Interviewer: A lone arginine stands out among the alanines and other residues of this mostly helical site, on a YCII-related domain-containing protein from Sphingomonadales.

The target sequence is: MLIISLTYVAPVEGVDALLDEHVRWLKRGHEAGHFIAWGRKVPRTGGVIFAHGDRAAVEALASTDPFVANGVAEVEVIEFVPTFAAEGLERLTQ

The starting minibinder, 63 residues long, is: SNSEELRRLAESLLEKAENDVEAAARAGKIFGSLMREARAEGDEEAIEILRERIERLEEIVER

Predicted structure:
């Protein structure tokens, strides 16, 4: 199981200018079976994506995010082994 | 030219990425570094080349 952690490194106006492209990228990743959940950090300093796949594949995919590719966010890919998932969240262990 | 060299490098990276997910991850890091440099220099031709290659990398990984 992987987490893509995005941290903004540009003013929020630059991030907002790319938001539509970023959302389309998220939807493509979901349709491809890689991205299963995502949201914004609080405070609004970046975003988090929960992902399935090989670590190298998810790292490659993360680098293609319009935010990352256009230099408005930096990315960290975190791998973890789910040891528990609540009822209804069984996909986290798959 | 610099653009010709960039196109050759990018094509080589994508060829390796087609069959090797570790190579795809390395290509992504290299394209990111090159894009940051191209944007800092205002090299619009390099930016467009890299944008196209990054789109191809996404397609490779999503298959």
């Amino acid at each position: 199981m992987l987490i893509i952690s995005l941290t903004y490194v540009a003013p929020v106006e630059g991030v907002d200018a790319l938001l539509d492209e970023h959302v389309r990228w998220l939807k493509r990743g979901h349709e491809a079976g890689h991205f299963i959940a995502w949201g914004r950090k609080v405070p609004r300093t970046g975003g988090v994506i929960f992902a399935h796949g090989d670590r190298a594949a998810v790292e490659a995919l993360a680098s293609t995010d319009p935010f990352v590719a256009n230099g408005v966010a930096e990315v960290e890919v975190i791998e973890f082994v789910p040891t528990f998932a609540a009822e209804g969240l069984e996909r986290l262990t798959q | 030219s610099n653009s010709e060299e960039l196109r050759r490098l990018a094509e080589s990276l994508l060829e390796k990425a087609e069959n090797d997910v570790e190579a795809a991850a390395r290509a992504g890091k290299i394209f990111g570094s090159l894009m940051r440099e191209a944007r800092a220099e205002g090299d619009e031709e390099a930016i467009e080349i890299l944008r196209e290659r990054i789109e191809r990398l996404e397609e490779i990984v999503e298959r």

How do they meet?

Designer: That arginine, target R28, forms a salt bridge with binder E58, and the binder's second and third helices lie against the site. All structures and binding effects here come from computation, not measurement.

Interviewer: What does E58Y do? Besides the salt bridge, that third-helix glutamate rests against target T64.

Designer: It brings a large predicted loss. The tyrosine contacts target W25, R28, L61 and T64 and hydrogen-bonds to the backbone of target G29, while binder E55 takes over the salt bridge. The added contacts apparently cannot replace a well-placed glutamate.

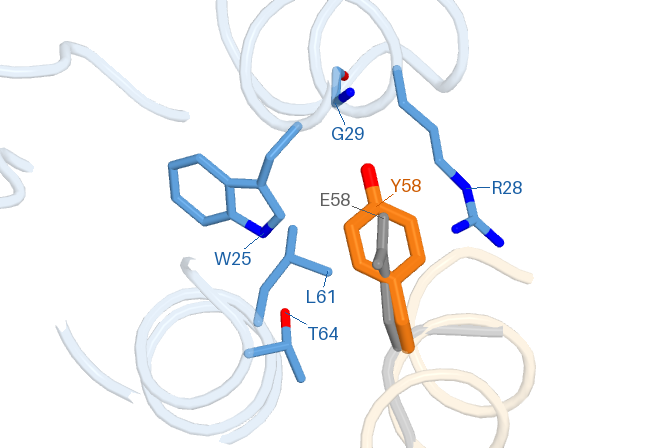
E58Y is shown with target W25, R28, G29, L61 and T64, with the old side chain gray, the new one orange and target residues blue. Dashes in these pictures mark polar contacts in a single prediction; only those that persist from model to model count as bonds in the text.

Interviewer: On the second helix, binder A24 just grazes target A60. How does A24L fare?

Designer: Computed binding goes down sharply from the starting design, and no reliable bound arrangement emerges. There may be too little room for a leucine.

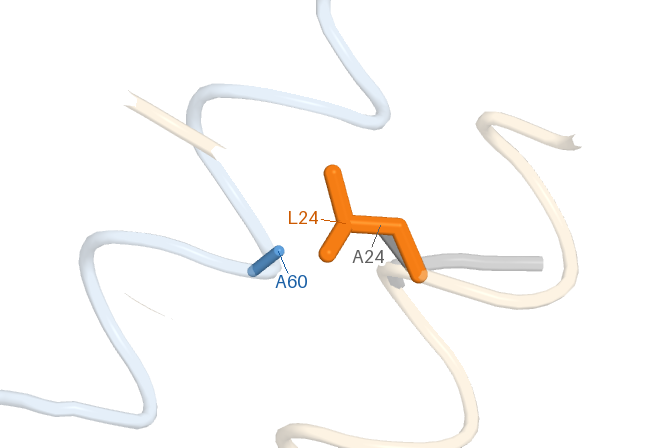
A24L is shown beside target A60.

Interviewer: What about M35H with I54V? Binder M35 brushes target A69, and binder I54 sits against target T64 and A69.

Designer: The pair is predicted to be very damaging, and the binder's placement becomes uncertain. A more polar residue and a shorter one could both weaken hydrophobic packing, but their effects cannot be separated.

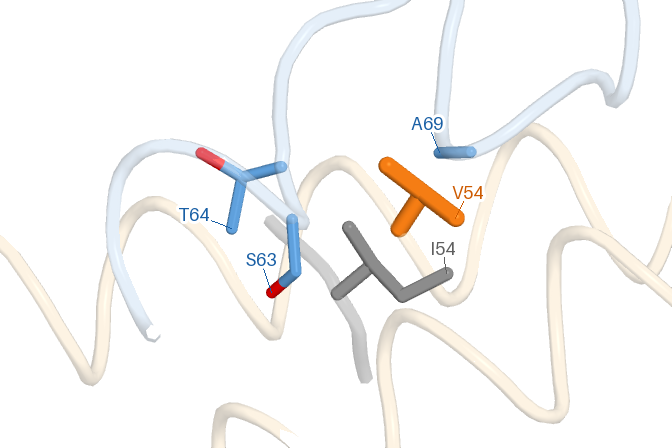
I54V is shown with target S63, T64 and A69.

Interviewer: Near the end of the third helix, binder E62 lies against target A32 and L61. What happens with E62L?

Designer: Predicted binding is improved, and this variant becomes the current lead. The leucine keeps those neighbours and adds target R28. It probably suits the nonpolar patch, including the arginine's hydrocarbon stem, better than a charged group does.

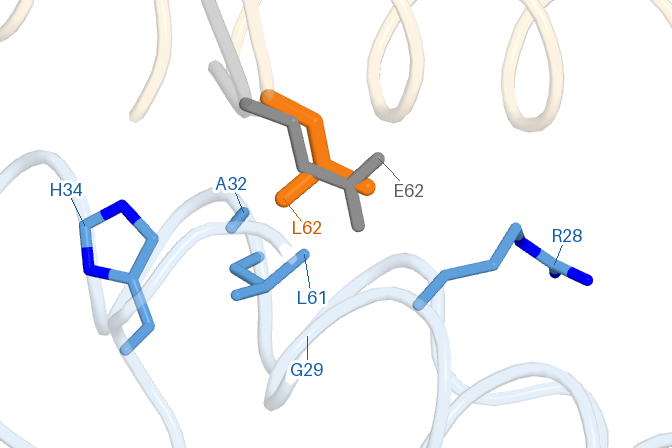
E62L is shown with target R28, G29, A32, H34 and L61.

Interviewer: And L57F, where the binder's leucine presses on target T64?

Designer: That gives a predicted loss against the current lead. The ring touches target A60 as well as T64, and binder V61 trades target A57 for A60. The extra bulk may nudge the third helix out of its preferred position.

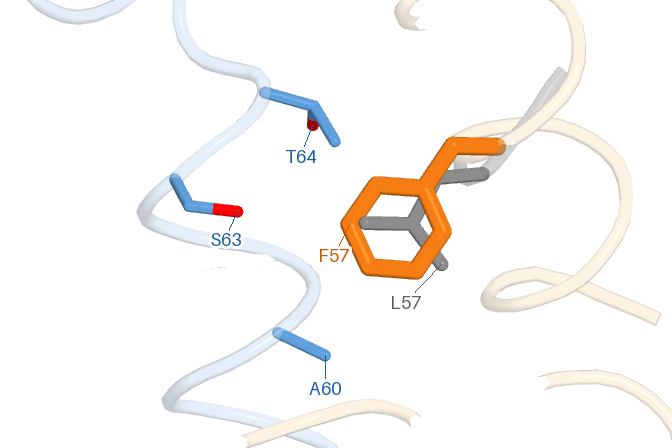
L57F is shown with target A60, S63 and T64.

Interviewer: Binder R39, on the second helix, leans on target N70 and hydrogen-bonds to it. What comes of R39G?

Designer: It is predicted to be tolerated, with no gain, so the arginine stays. Glycine makes no lasting target contact, and binder L62 loses touch with target A32. The hydrogen bond seems to contribute little.

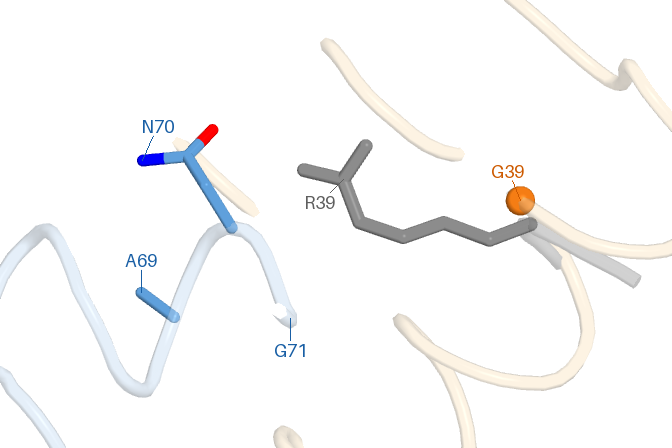
R39G is shown with target A69, N70 and G71.

Interviewer: How about A24F, at the binder alanine that skims target A60?

Designer: Predicted binding is greatly reduced, with no dependable docking. Leucine and phenylalanine behave alike here, which suggests that the position needs a small side chain.

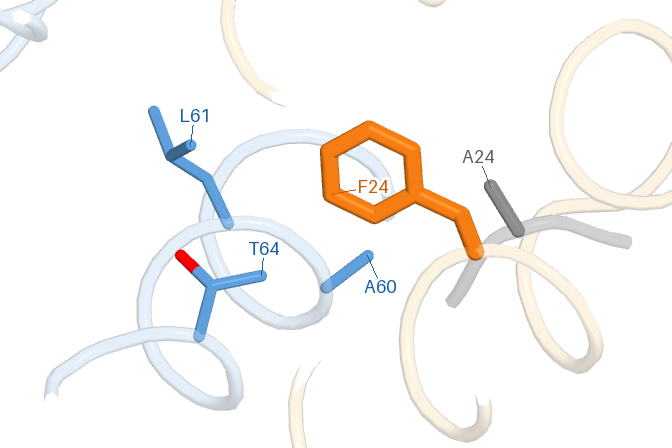
A24F is shown with target A60, L61 and T64.

Interviewer: Binder E11, on the first helix, has no persistent contact with the target. What does E11D do?

Designer: Computed binding goes up, so E11D joins E62L in the current lead. The aspartate has no persistent contact either, and the interface does not explain the result.

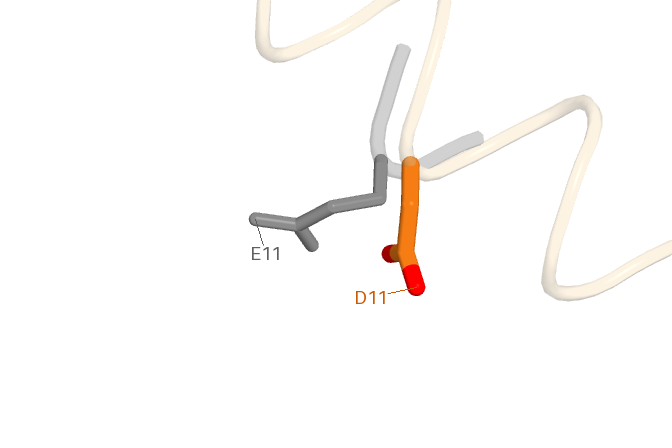
E11D is shown with no target residue near enough to draw.

Interviewer: Suppose R39M and E58Q come together, changing the binder's partners for target N70 and for target R28 and T64?

Designer: The result is a predicted loss. Methionine touches target N70 without a hydrogen bond. Glutamine keeps target T64 and hydrogen-bonds to R28, whose salt bridge passes to binder E59, and binder V61 leaves target A57. Since removing binder R39 alone is tolerated, the lost charge at 58 is the likelier cause, though this variant does not isolate it.

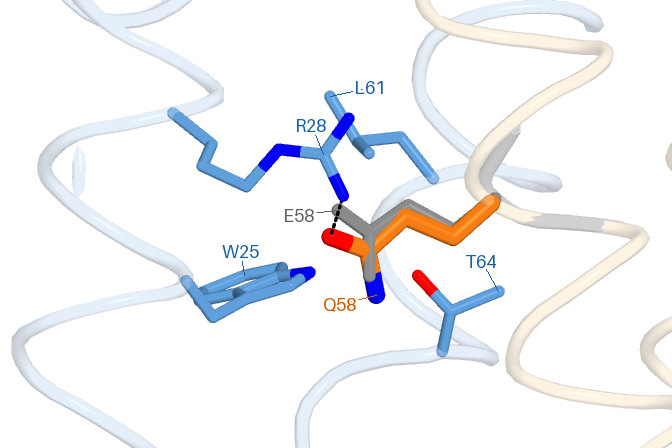
E58Q is shown with target W25, R28, L61 and T64.

Interviewer: And R39Q with L62D? The arginine meets target N70, while the leucine covers target R28, A32 and L61.

Designer: Computed binding falls steeply, and the complex has no trustworthy arrangement. A short, charged aspartate on that nonpolar patch is a plausible cause, but R39Q may contribute.

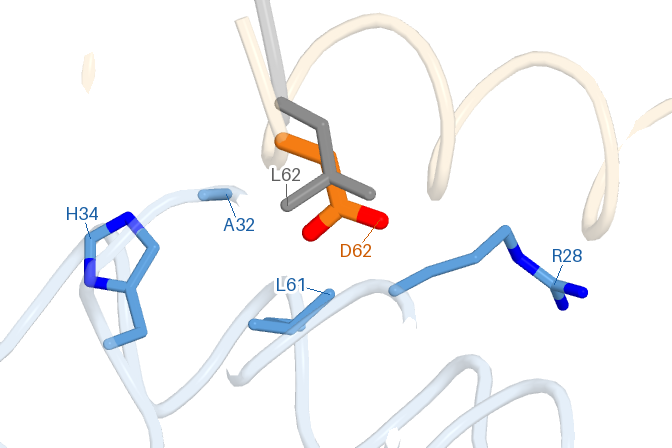
L62D, laid onto the earlier design's pose, is shown with target R28, A32, H34 and L61.

Interviewer: Binder E22, on the second helix, sits near another negative charge, target D54. What does E22R change?

Designer: Predicted binding is essentially unchanged, and the glutamate stays. The arginine only grazes target A56 and forms no salt bridge, so the repulsion it removes is probably minor.

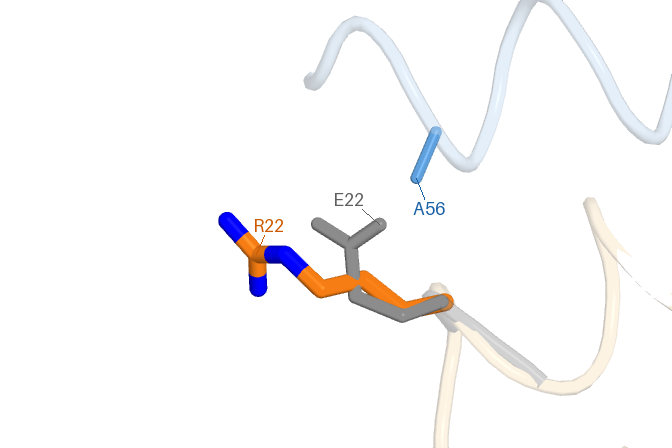
E22R is shown beside target A56.

Interviewer: What about E22Y together with G28E? Binder E22 neighbours target D54, and binder G28 lightly touches target S63.

Designer: There is a large predicted loss, and the binder cannot be placed with confidence. Glutamate may be crowded where glycine faces the target, although the tyrosine could also be responsible.

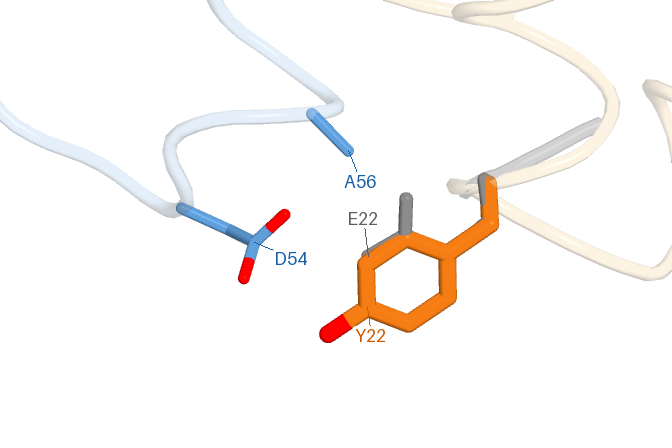
E22Y, laid onto the earlier design's pose, is shown with target D54 and A56.

Interviewer: And E22K alone, at that same glutamate near target D54?

Designer: Computed binding stays about level, and the substitution is not kept. Like arginine, lysine merely brushes target A56, again suggesting that charge matters little here.

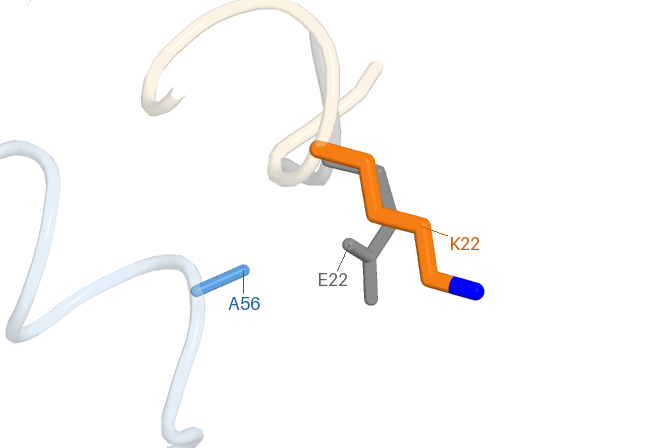
E22K is shown beside target A56.

Interviewer: How does L62Y do, replacing the leucine against target R28, A32 and L61?

Designer: It is predicted to be damaging. Tyrosine retains those contacts, reaches target G29 and H34, and hydrogen-bonds to the G29 backbone. The contacts alone do not explain the loss, though the patch may fit a compact aliphatic group better than a long ring with a polar tip.

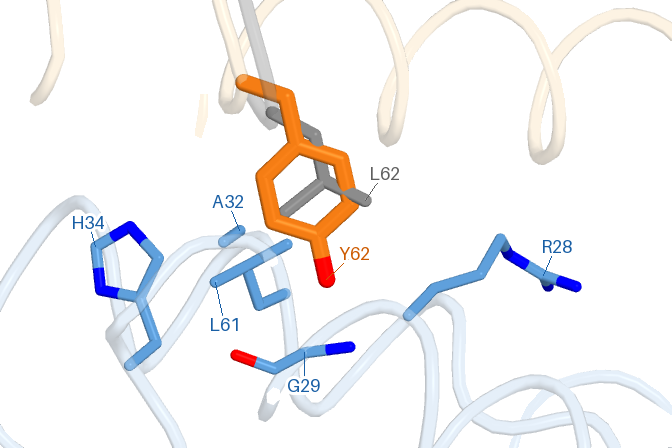
L62Y is shown with target R28, G29, A32, H34 and L61.

Interviewer: Neither binder R8, on the first helix, nor binder G32, on the second, has a stable target contact. What follows from R8E with G32V?

Designer: A predicted gain, and both enter the current lead. Binder E8 remains out of contact, while the valine settles against target S63 and V68. Filling that space is the likelier explanation, but neither substitution appears alone, so the credit is uncertain.

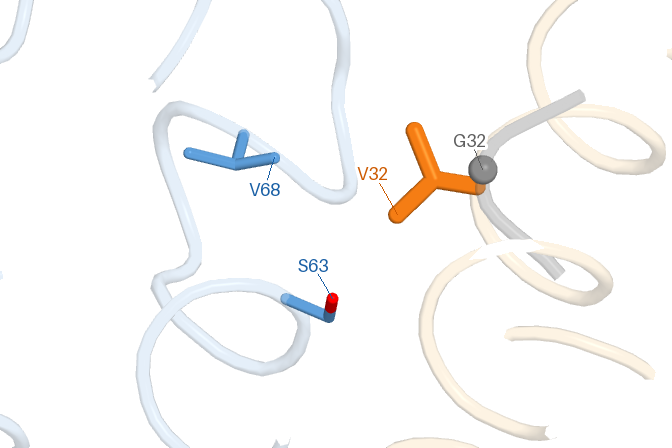
G32V is shown with target S63 and V68.

Interviewer: What does V32R do to that contact with target S63 and V68?

Designer: Predicted binding is reduced, so valine stays. Arginine touches the same residues, but binder V21 loses target A57. A long, charged side chain probably fits beside target V68 less well than a small hydrophobic one.

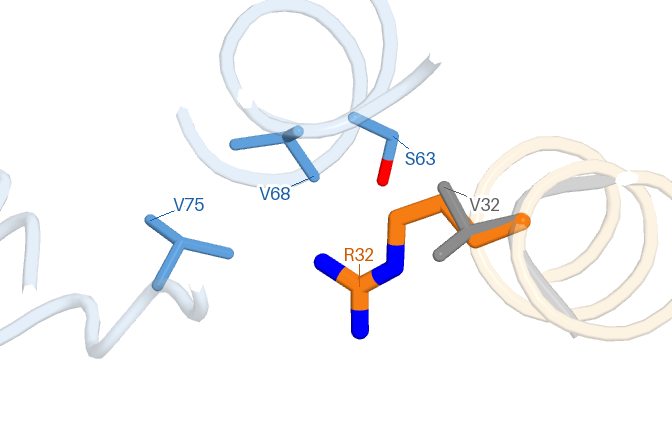
V32R is shown with target S63, V68 and V75.

Interviewer: Which design comes out best overall?

Designer: The one carrying R8E, E11D, G32V and E62L, which has a confidently modelled interface and a large predicted gain over the start.

Its sequence is: SNSEELRELADSLLEKAENDVEAAARAGKIFVSLMREARAEGDEEAIEILRERIERLEEIVLR

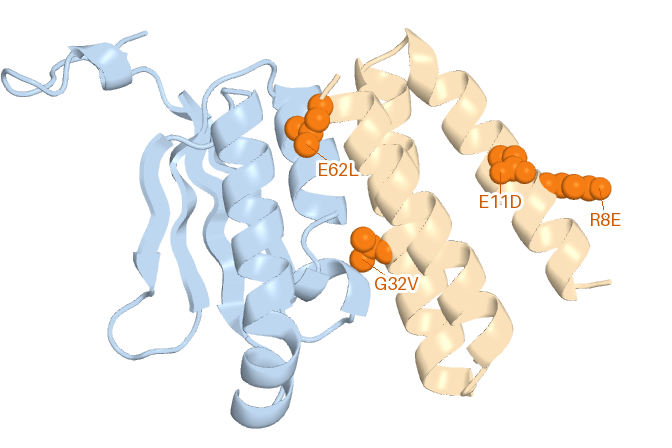
The whole final complex is shown with the target pale blue, the binder pale orange and the side chains that differ from the start as orange spheres.

Interviewer: So what does this target want from a binder?

Designer: The predictions favor compact hydrophobic packing beside a salt bridge. On the binder's third helix, that means glutamate at 58 for target R28, and leucine at 62 for target R28, A32 and L61. Aliphatic residues at binder 54, 57 and 61 cover target A57, L61, T64 and A69. On the second helix, binder V21 and A25 rest on target A56, and valine at binder 32 appears to suit target S63 and V68.

Binder 22 tolerates a reversed charge, and binder 39 can lose its side chain. The predictions argue against bulk at binder 24, the aromatic substitutions at 57, 58 and 62, and arginine at 32. Less certainly, because the evidence comes from paired substitutions, they favor keeping binder 28 small, 58 negative and 62 uncharged.